Q: The target is a cyclophilin from Oceanospirillum sediminis: MYHIQIALGDQIILAQLENNATSRDFIALLPLDIELSDYALTEKVTDLPVKLSTAGAPNGFDPGPGDITYYAPWGNLAIFYRDFSYSRGLINLGKITQGAEHLSFSGNKHARIEQIK

The starting binder is a nanobody: QVQLVESGGGVVQTGDSLMLSCTVSGHTFFSHKMGWFRQTPRKQREFVAAINGNGAIAIYGNSVKGRFTVSRDNAKNMVYLRMNSLKPEDTAVYFCAVPRLVLSPGGEPSDYDYWGQGTQVTVSS

Modelled complex:
């Protein structure tokens, strides 16, 4: 398990990430300063600067609220705040453990993502 | 409400280059994934190229790989398709498009909800 913080100004989101190849590549990019934007009213998204490894990843994932995922075909992070259907190419990275309510914002918001501990 | 306007089409000769532009307007839709498609009469729209929101990842249809390049300038809300080594079979109406869903592969017309009116490219022998 890896531990990360997502800071939206003064608002803090904490999450735990799985120890898989995709998550390890994501952790290696941290810290990141990114813009989170809403897509399809189900998730907050940002494009990552590089593609991550998909070694050992299942064909897809059925995401729900609090899930932190990587969409391999387009190299973006997707953080869900509502249920969504099974999606091929979606890889589970982990889950928000605290502060999920801070994703209830309109428009774009700057976020800083860091590994903690 | 997203508006897409293609430009840069015209009549060129085999072997020429041409650059198409797509201007994107509408609140909140710029910096999203963008696709280029083309269509000849009585055929389905064919995938040409697509590029992600920050421009780091692009994919191409097999018939255009190595000849076409998609790029973007997010400060100007523009996406470009540079077409090199043009052939008569590249003659088509070219469309830019924006998907509504981020979790789509982006290689099929059904992945895209918003389309421009298109610009004609004609490649003569």
């Amino acid at each position: 398990m890896y531990h990360i913080q997502i800071a939206l100004g003064d608002q803090i989101i904490l999450a735990q990430l799985e120890n898989n190849a995709t998550s390890r590549d994501f952790i290696a990019l941290l810290p990141l300063d990114i813009e989170l934007s809403d897509y399809a009213l189900t998730e907050k998204v940002t494009d990552l600067p590089v593609k991550l490894s998909t070694a050992g990843a299942p064909n897809g994932f059925d995401p729900g609220p609090g899930d932190i995922t990587y969409y391999a075909p387009w190299g973006n992070l997707a953080i869900f705040y509502r249920d969504f259907s099974y999606s091929r190419g979606l890889i589970n990275l982990g889950k928000i453990t605290q502060g999920a309510e801070h994703l209830s914002f309109s428009g774009n918001k700057h976020a800083r993502i860091e590994q903690i501990k | 409400q997203v508006q897409l306007v293609e430009s840069g089409g015209g009549v060129v000769q085999t072997g020429d280059s041409l650059m198409l532009s797509c201007t994107v307007s509408g609140h909140t839709f710029f910096s999203h994934k963008m696709g280029w498609f083309r269509q000849t009469p009585r055929k389905q729209r064919e995938f040409v190229a697509a590029i992600n929101g920050n421009g780091a990842i692009a994919i191409y249809g097999n018939s255009v790989k190595g000849r076409f390049t998609v790029s973007r300038d997010n400060a100007k809300n523009m996406v470009y398709l540079r077409m090199n080594s043009l052939k008569p079979e590249d003659t088509a109406v070219y469309f830019c498009a924006v998907p509504r869903l981020v979790l789509s592969p982006g290689g099929e017309p059904s992945d895209y909800d918003y389309w421009g009116q298109g610009t004609q490219v004609t490649v003569s022998s």

Where do they meet?

A: The binder's CDR3 lies against target Tyr39, Tyr71 and Trp74, with its Leu103 among target Tyr71, Phe80, Phe84 and Leu90. CDR1 and CDR2 also meet Trp74, and CDR2 reaches target Asp47 and Lys51. Numbering is sequential along each chain, and all mutations are the binder's. Every structure and outcome here is computed, not measured.

Q: What do p.Gly53Gln, p.Arg100Lys and p.Val102Leu do?

A: The variant underperforms the start in silico. Originally, the Gly53 and Arg100 backbones hydrogen-bond to target Asp47 and Tyr39 respectively, and Val102 rests on Tyr39. The variant has no reliable pose, so the cause is unclear.

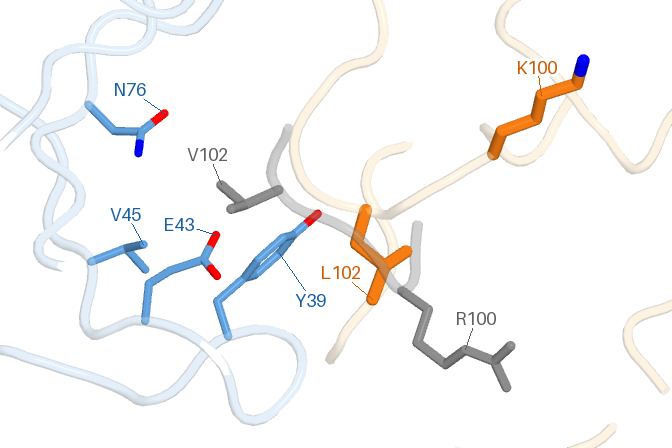
Binder p.Val102Leu and p.Arg100Lys near target Tyr39 and Val45, with old side chains gray, new ones orange and target residues blue. Here and below, any dashes link polar atoms that lie close in one sampled model; a bond that most other predictions lack is treated as absent in the text.

Q: And p.Ile57Thr with p.Leu103Phe?

A: This pair underperforms too. It shrinks the side chain against target Lys51 and enlarges the one in the aromatic cluster, but the new contacts are uncertain.

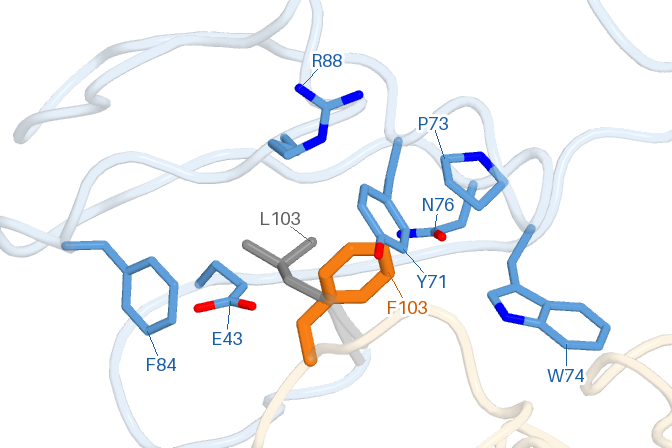
Binder p.Leu103Phe, overlaid on the earlier pose, near target Tyr71 and Phe84.

Q: What about p.Asn52Val and p.Ala56Gly?

A: They underperform, with no dependable placement. Asn52 lies against target Trp74, while Ala56 grazes target Pro49. Losing a polar group or loosening CDR2 might be responsible.

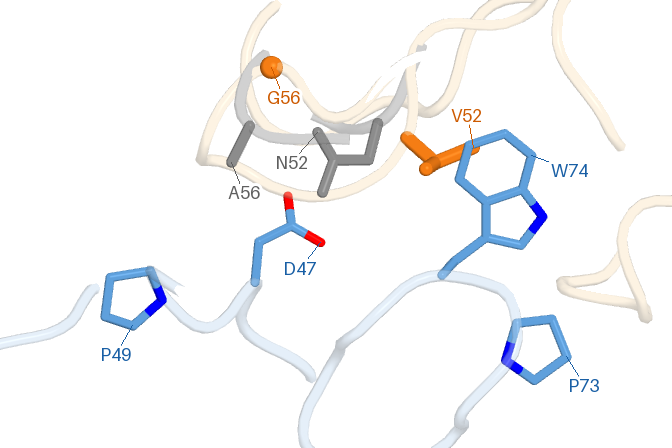
Binder p.Asn52Val and p.Ala56Gly, overlaid on the earlier pose, near target Pro49 and Trp74.

Q: How does p.Gly53Asn fare with p.Leu103Phe?

A: It underperforms, and the pose is unresolved. Both replacements of Gly53 accompany losses, so its backbone bond to target Asp47 may need glycine's flexibility, though neither is tested alone.

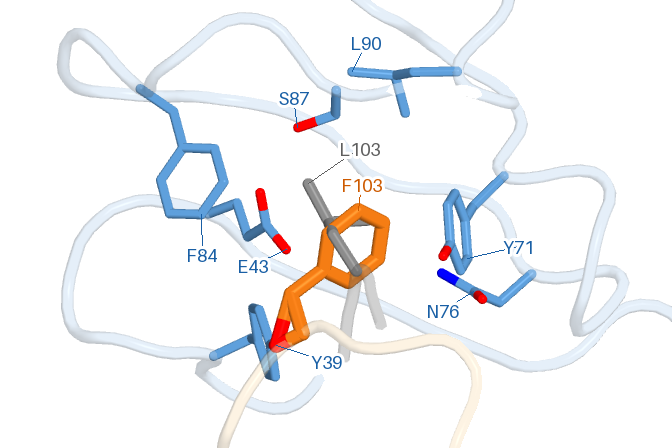
Binder p.Leu103Phe near target Tyr71, Phe84 and Leu90.

Q: What of p.Lys33Arg and p.Ser104Phe?

A: The result is about level, so the start remains the best design so far. Arginine leans on target Trp74 as lysine does. Position 104 keeps its backbone bond to Trp74 but loses the one to target Tyr71, and binder Leu103 leaves target Leu90.

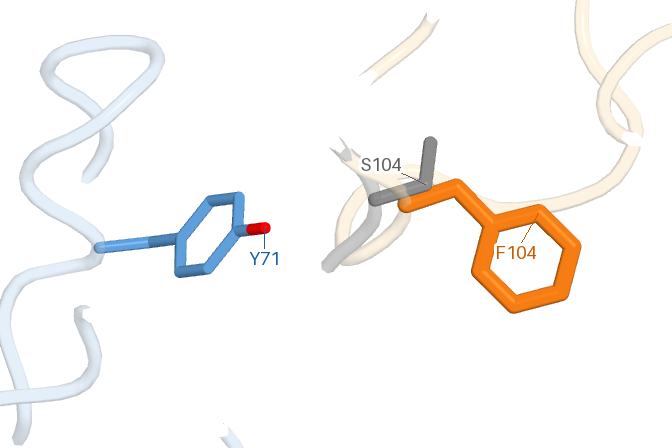
Binder p.Ser104Phe beside target Tyr71.

Q: And p.Val102Phe with p.Ser104Gly?

A: That combination underperforms, without a trustworthy pose. A ring may crowd target Tyr39, where valine sits, or glycine may loosen the backbone that bonds to target Tyr71 and Trp74.

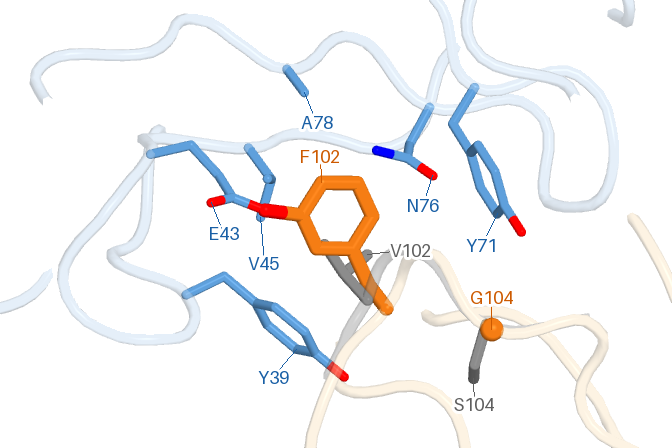
Binder p.Val102Phe and p.Ser104Gly near target Tyr39 and Tyr71.

Q: What comes of p.Ile51Val and p.Ser104Trp?

A: They underperform in silico. Ile51 only brushes target Trp74, whereas Ser104 bonds to it. The new pose is uncertain, and bulk alone is a weak explanation, given that Phe104 is tolerated.

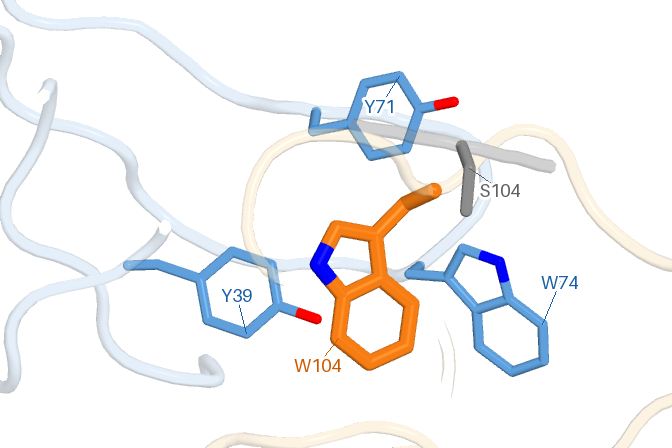
Binder p.Ser104Trp, overlaid on the earlier pose, near target Tyr71 and Trp74.

Q: How about p.Ile57Leu, p.Pro99Ala and p.Gly106Arg?

A: The trio underperforms. The original residues respectively touch target Lys51, bond through the backbone to Tyr39 and skim Trp74. With no firm new pose, contacts cannot explain the loss.

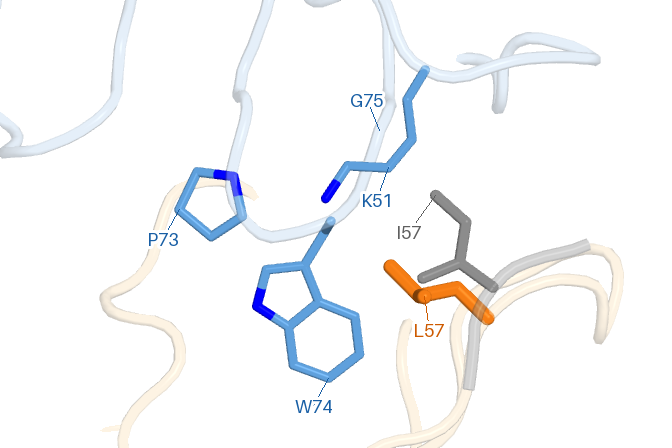
Binder p.Ile57Leu near target Lys51 and Trp74.

Q: And p.Ile51Lys with p.Ser104Glu?

A: These underperform, again with no clear placement. Both add charge where the old residues adjoin target Trp74, which could be costly if that charge is buried.

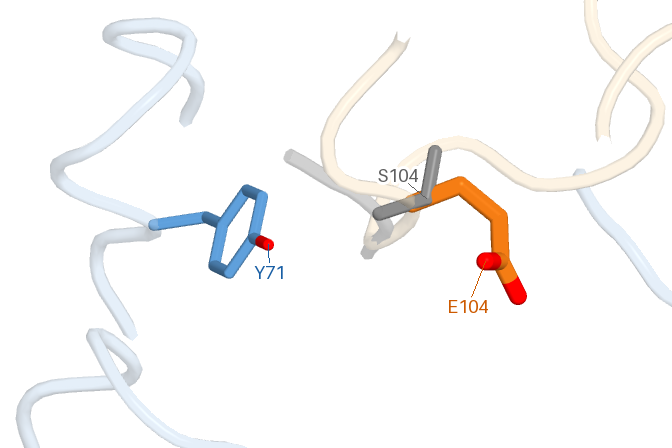
Binder p.Ser104Glu beside target Tyr71.

Q: What happens with p.Met34Leu and p.Leu101Lys?

A: This variant outperforms the start and becomes the best design so far. Position 34 has no lasting target contact either way. Lys101 only grazes target Tyr39, giving up leucine's backbone bond, and binder Leu103 loses its bond to target Tyr71. The contacts do not explain the gain.

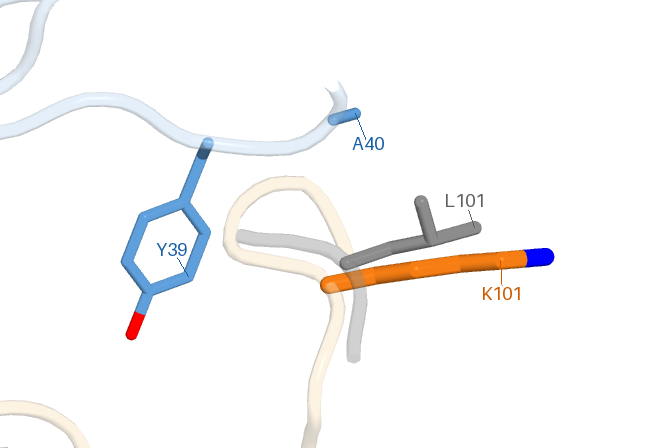
Binder p.Leu101Lys near target Tyr39 and Ala40.

Q: On that design, what do p.Lys33Arg and p.Ile57Thr do?

A: They roughly tie with it and are not kept. Position 33 still meets target Trp74, position 57 still meets Lys51 and Trp74, and binder Asn52 gains contact with target Asp47. Threonine, branched like isoleucine, seems an adequate substitute here.

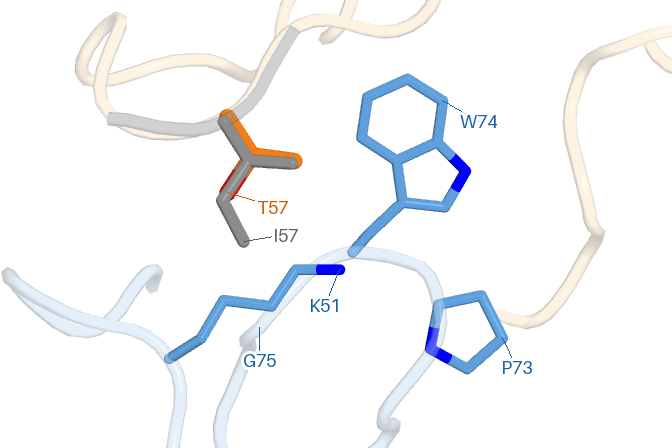
Binder p.Ile57Thr near target Lys51 and Trp74.

Q: What about p.Lys101Arg and p.Leu103Pro?

A: They underperform by a wide margin, leaving no credible pose. Lys101 hardly touches target Tyr39, but Leu103 occupies the aromatic cluster. Short, rigid proline is therefore the likelier culprit.

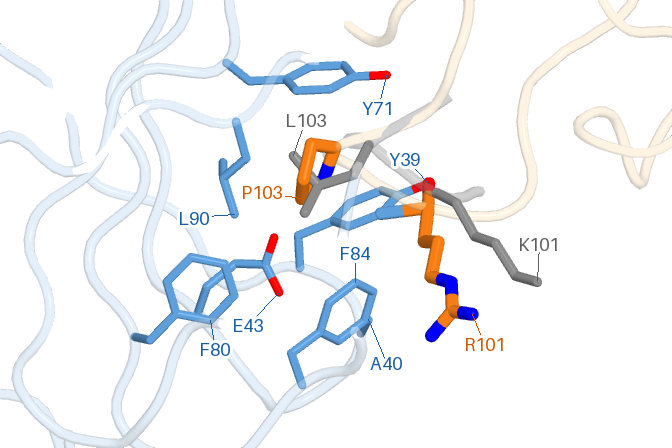
Binder p.Leu103Pro and p.Lys101Arg near target Tyr39, Tyr71 and Phe84.

Q: And p.Lys33Arg, p.Val102Leu and p.Leu103Phe together?

A: They outperform the best design so far, and all three carry forward. Arg33 stays on target Trp74. Leu102 keeps valine's contacts with target Tyr39 and Val45 and adds a backbone bond to Tyr39, though binder His32 loses touch with that tyrosine. Phe103 retains leucine's partners and also reaches target Glu43, Ala78 and Ser87, suggesting a better-filled pocket. Both Leu102 and Phe103 appear in earlier losses, so the accompanying mutations seem to matter.

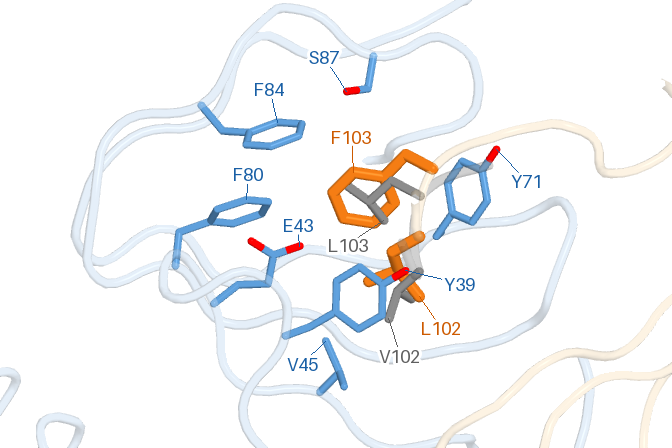
Binder p.Leu103Phe and p.Val102Leu among target Tyr39, Val45, Tyr71, Phe80 and Phe84.

Q: What follows from p.Arg33Val, p.Leu102Ile and p.Ser104Thr?

A: Little changes in silico, and none is retained. Position 33 still touches target Trp74, 102 holds Tyr39 and Val45, and 104 bonds to Tyr71 and Trp74. Positive charge at 33 looks dispensable in this design.

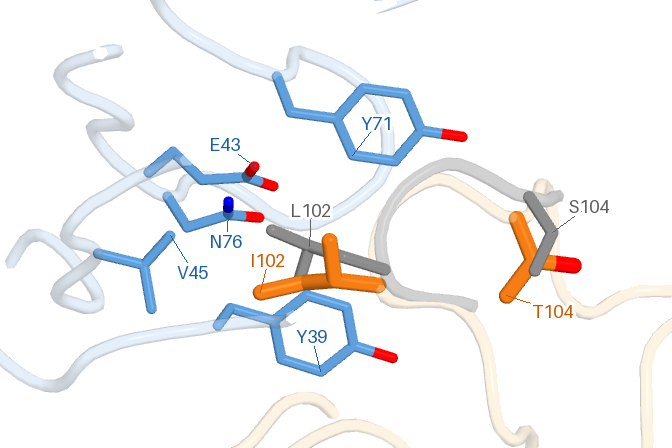
Binder p.Leu102Ile and p.Ser104Thr near target Tyr39, Val45 and Tyr71.

Q: And p.Thr28Ala with p.Ala56Asn?

A: The pair draws about even and is dropped. Position 28 loses a faint contact with target Asn108. Asn56 hydrogen-bonds to the backbone of target Leu48 and Pro49, which alanine only brushes. Such bonds may merely replace bonds to water.

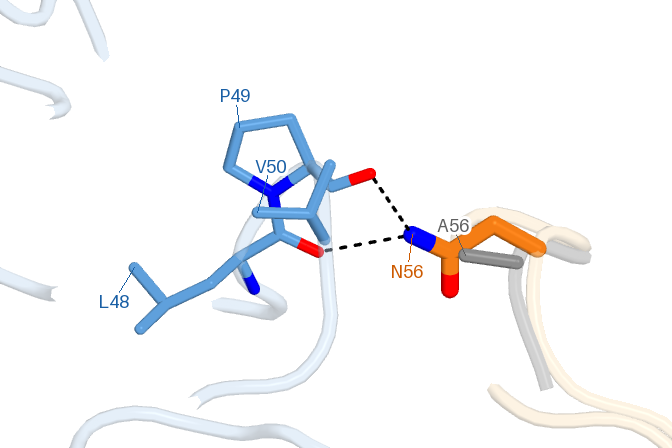
Binder p.Ala56Asn near target Leu48 and Pro49.

Q: How do p.Pro99Leu and p.Pro105Phe fare?

A: They greatly outperform the best design so far, and both are kept. Pro99 has no stable contact by now, whereas Leu99 nestles against target Trp74. Phe105 trades proline's backbone bond to Trp74 for contact with target Pro73 and Arg88. Binder Arg33 gains a hydrogen bond to target Asn76, while binder Phe103 leaves Ala78. Burying more nonpolar surface plausibly helps, but neither mutation can be credited alone.

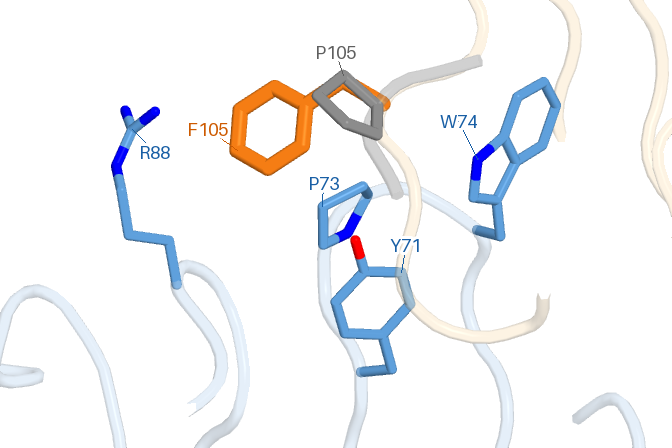
Binder p.Pro105Phe near target Pro73, Trp74 and Arg88.

Q: What of p.Ile57Val and p.Gly107Glu?

A: They perform about the same and are left out. Valine preserves the contacts with target Lys51 and Trp74, position 107 stays clear of the target, and binder Phe103 picks up target Tyr39.

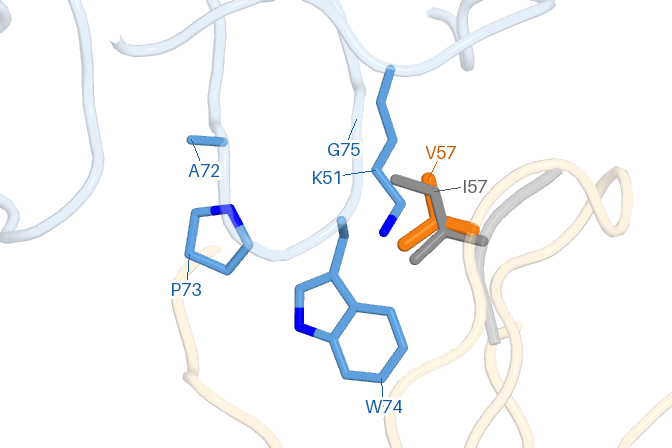
Binder p.Ile57Val near target Lys51 and Trp74.

Q: Which design is best overall?

A: The one from the round that adds p.Pro99Leu and p.Pro105Phe, which also carries p.Lys33Arg, p.Met34Leu, p.Leu101Lys, p.Val102Leu and p.Leu103Phe. It far outperforms the start in silico, with moderate confidence in the predicted interface.

Its sequence is: QVQLVESGGGVVQTGDSLMLSCTVSGHTFFSHRLGWFRQTPRKQREFVAAINGNGAIAIYGNSVKGRFTVSRDNAKNMVYLRMNSLKPEDTAVYFCAVLRKLFSFGGEPSDYDYWGQGTQVTVSS

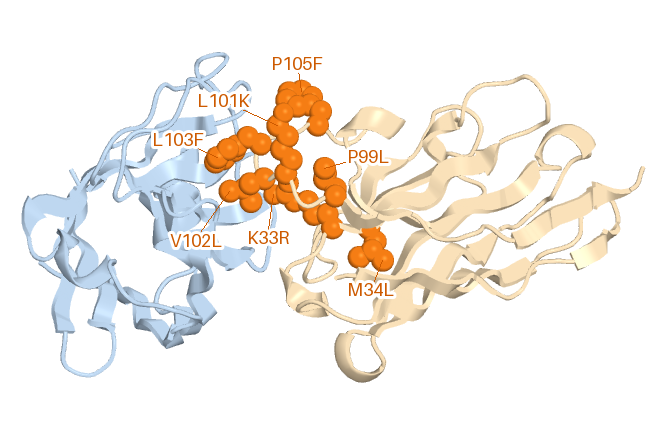
The final complex, with the target pale blue, the binder pale orange and changed side chains as orange spheres.

Q: What does this target want from a binder?

A: The predictions favor nonpolar side chains along CDR3: Phe103 in the pocket of target Tyr71, Phe80, Phe84 and Leu90, leucine or isoleucine at 102 against target Tyr39 and Val45, and Phe105 against target Pro73 and Arg88. Target Trp74 is the other anchor, surrounded by binder Arg33, Ala50, Asn52, Ile57, Ile59 and Leu99, with smaller branched residues tolerated at 57.

They also favor keeping the backbone bonds from binder Gly53 and Asn54 to target Asp47, and from serine or threonine at 104 to target Tyr71 and Trp74. The clearest thing to avoid is proline at 103. Replacing Gly53, or placing glycine, tryptophan or glutamate at 104, also looks risky, though each of these warnings rests on mutations made in combination.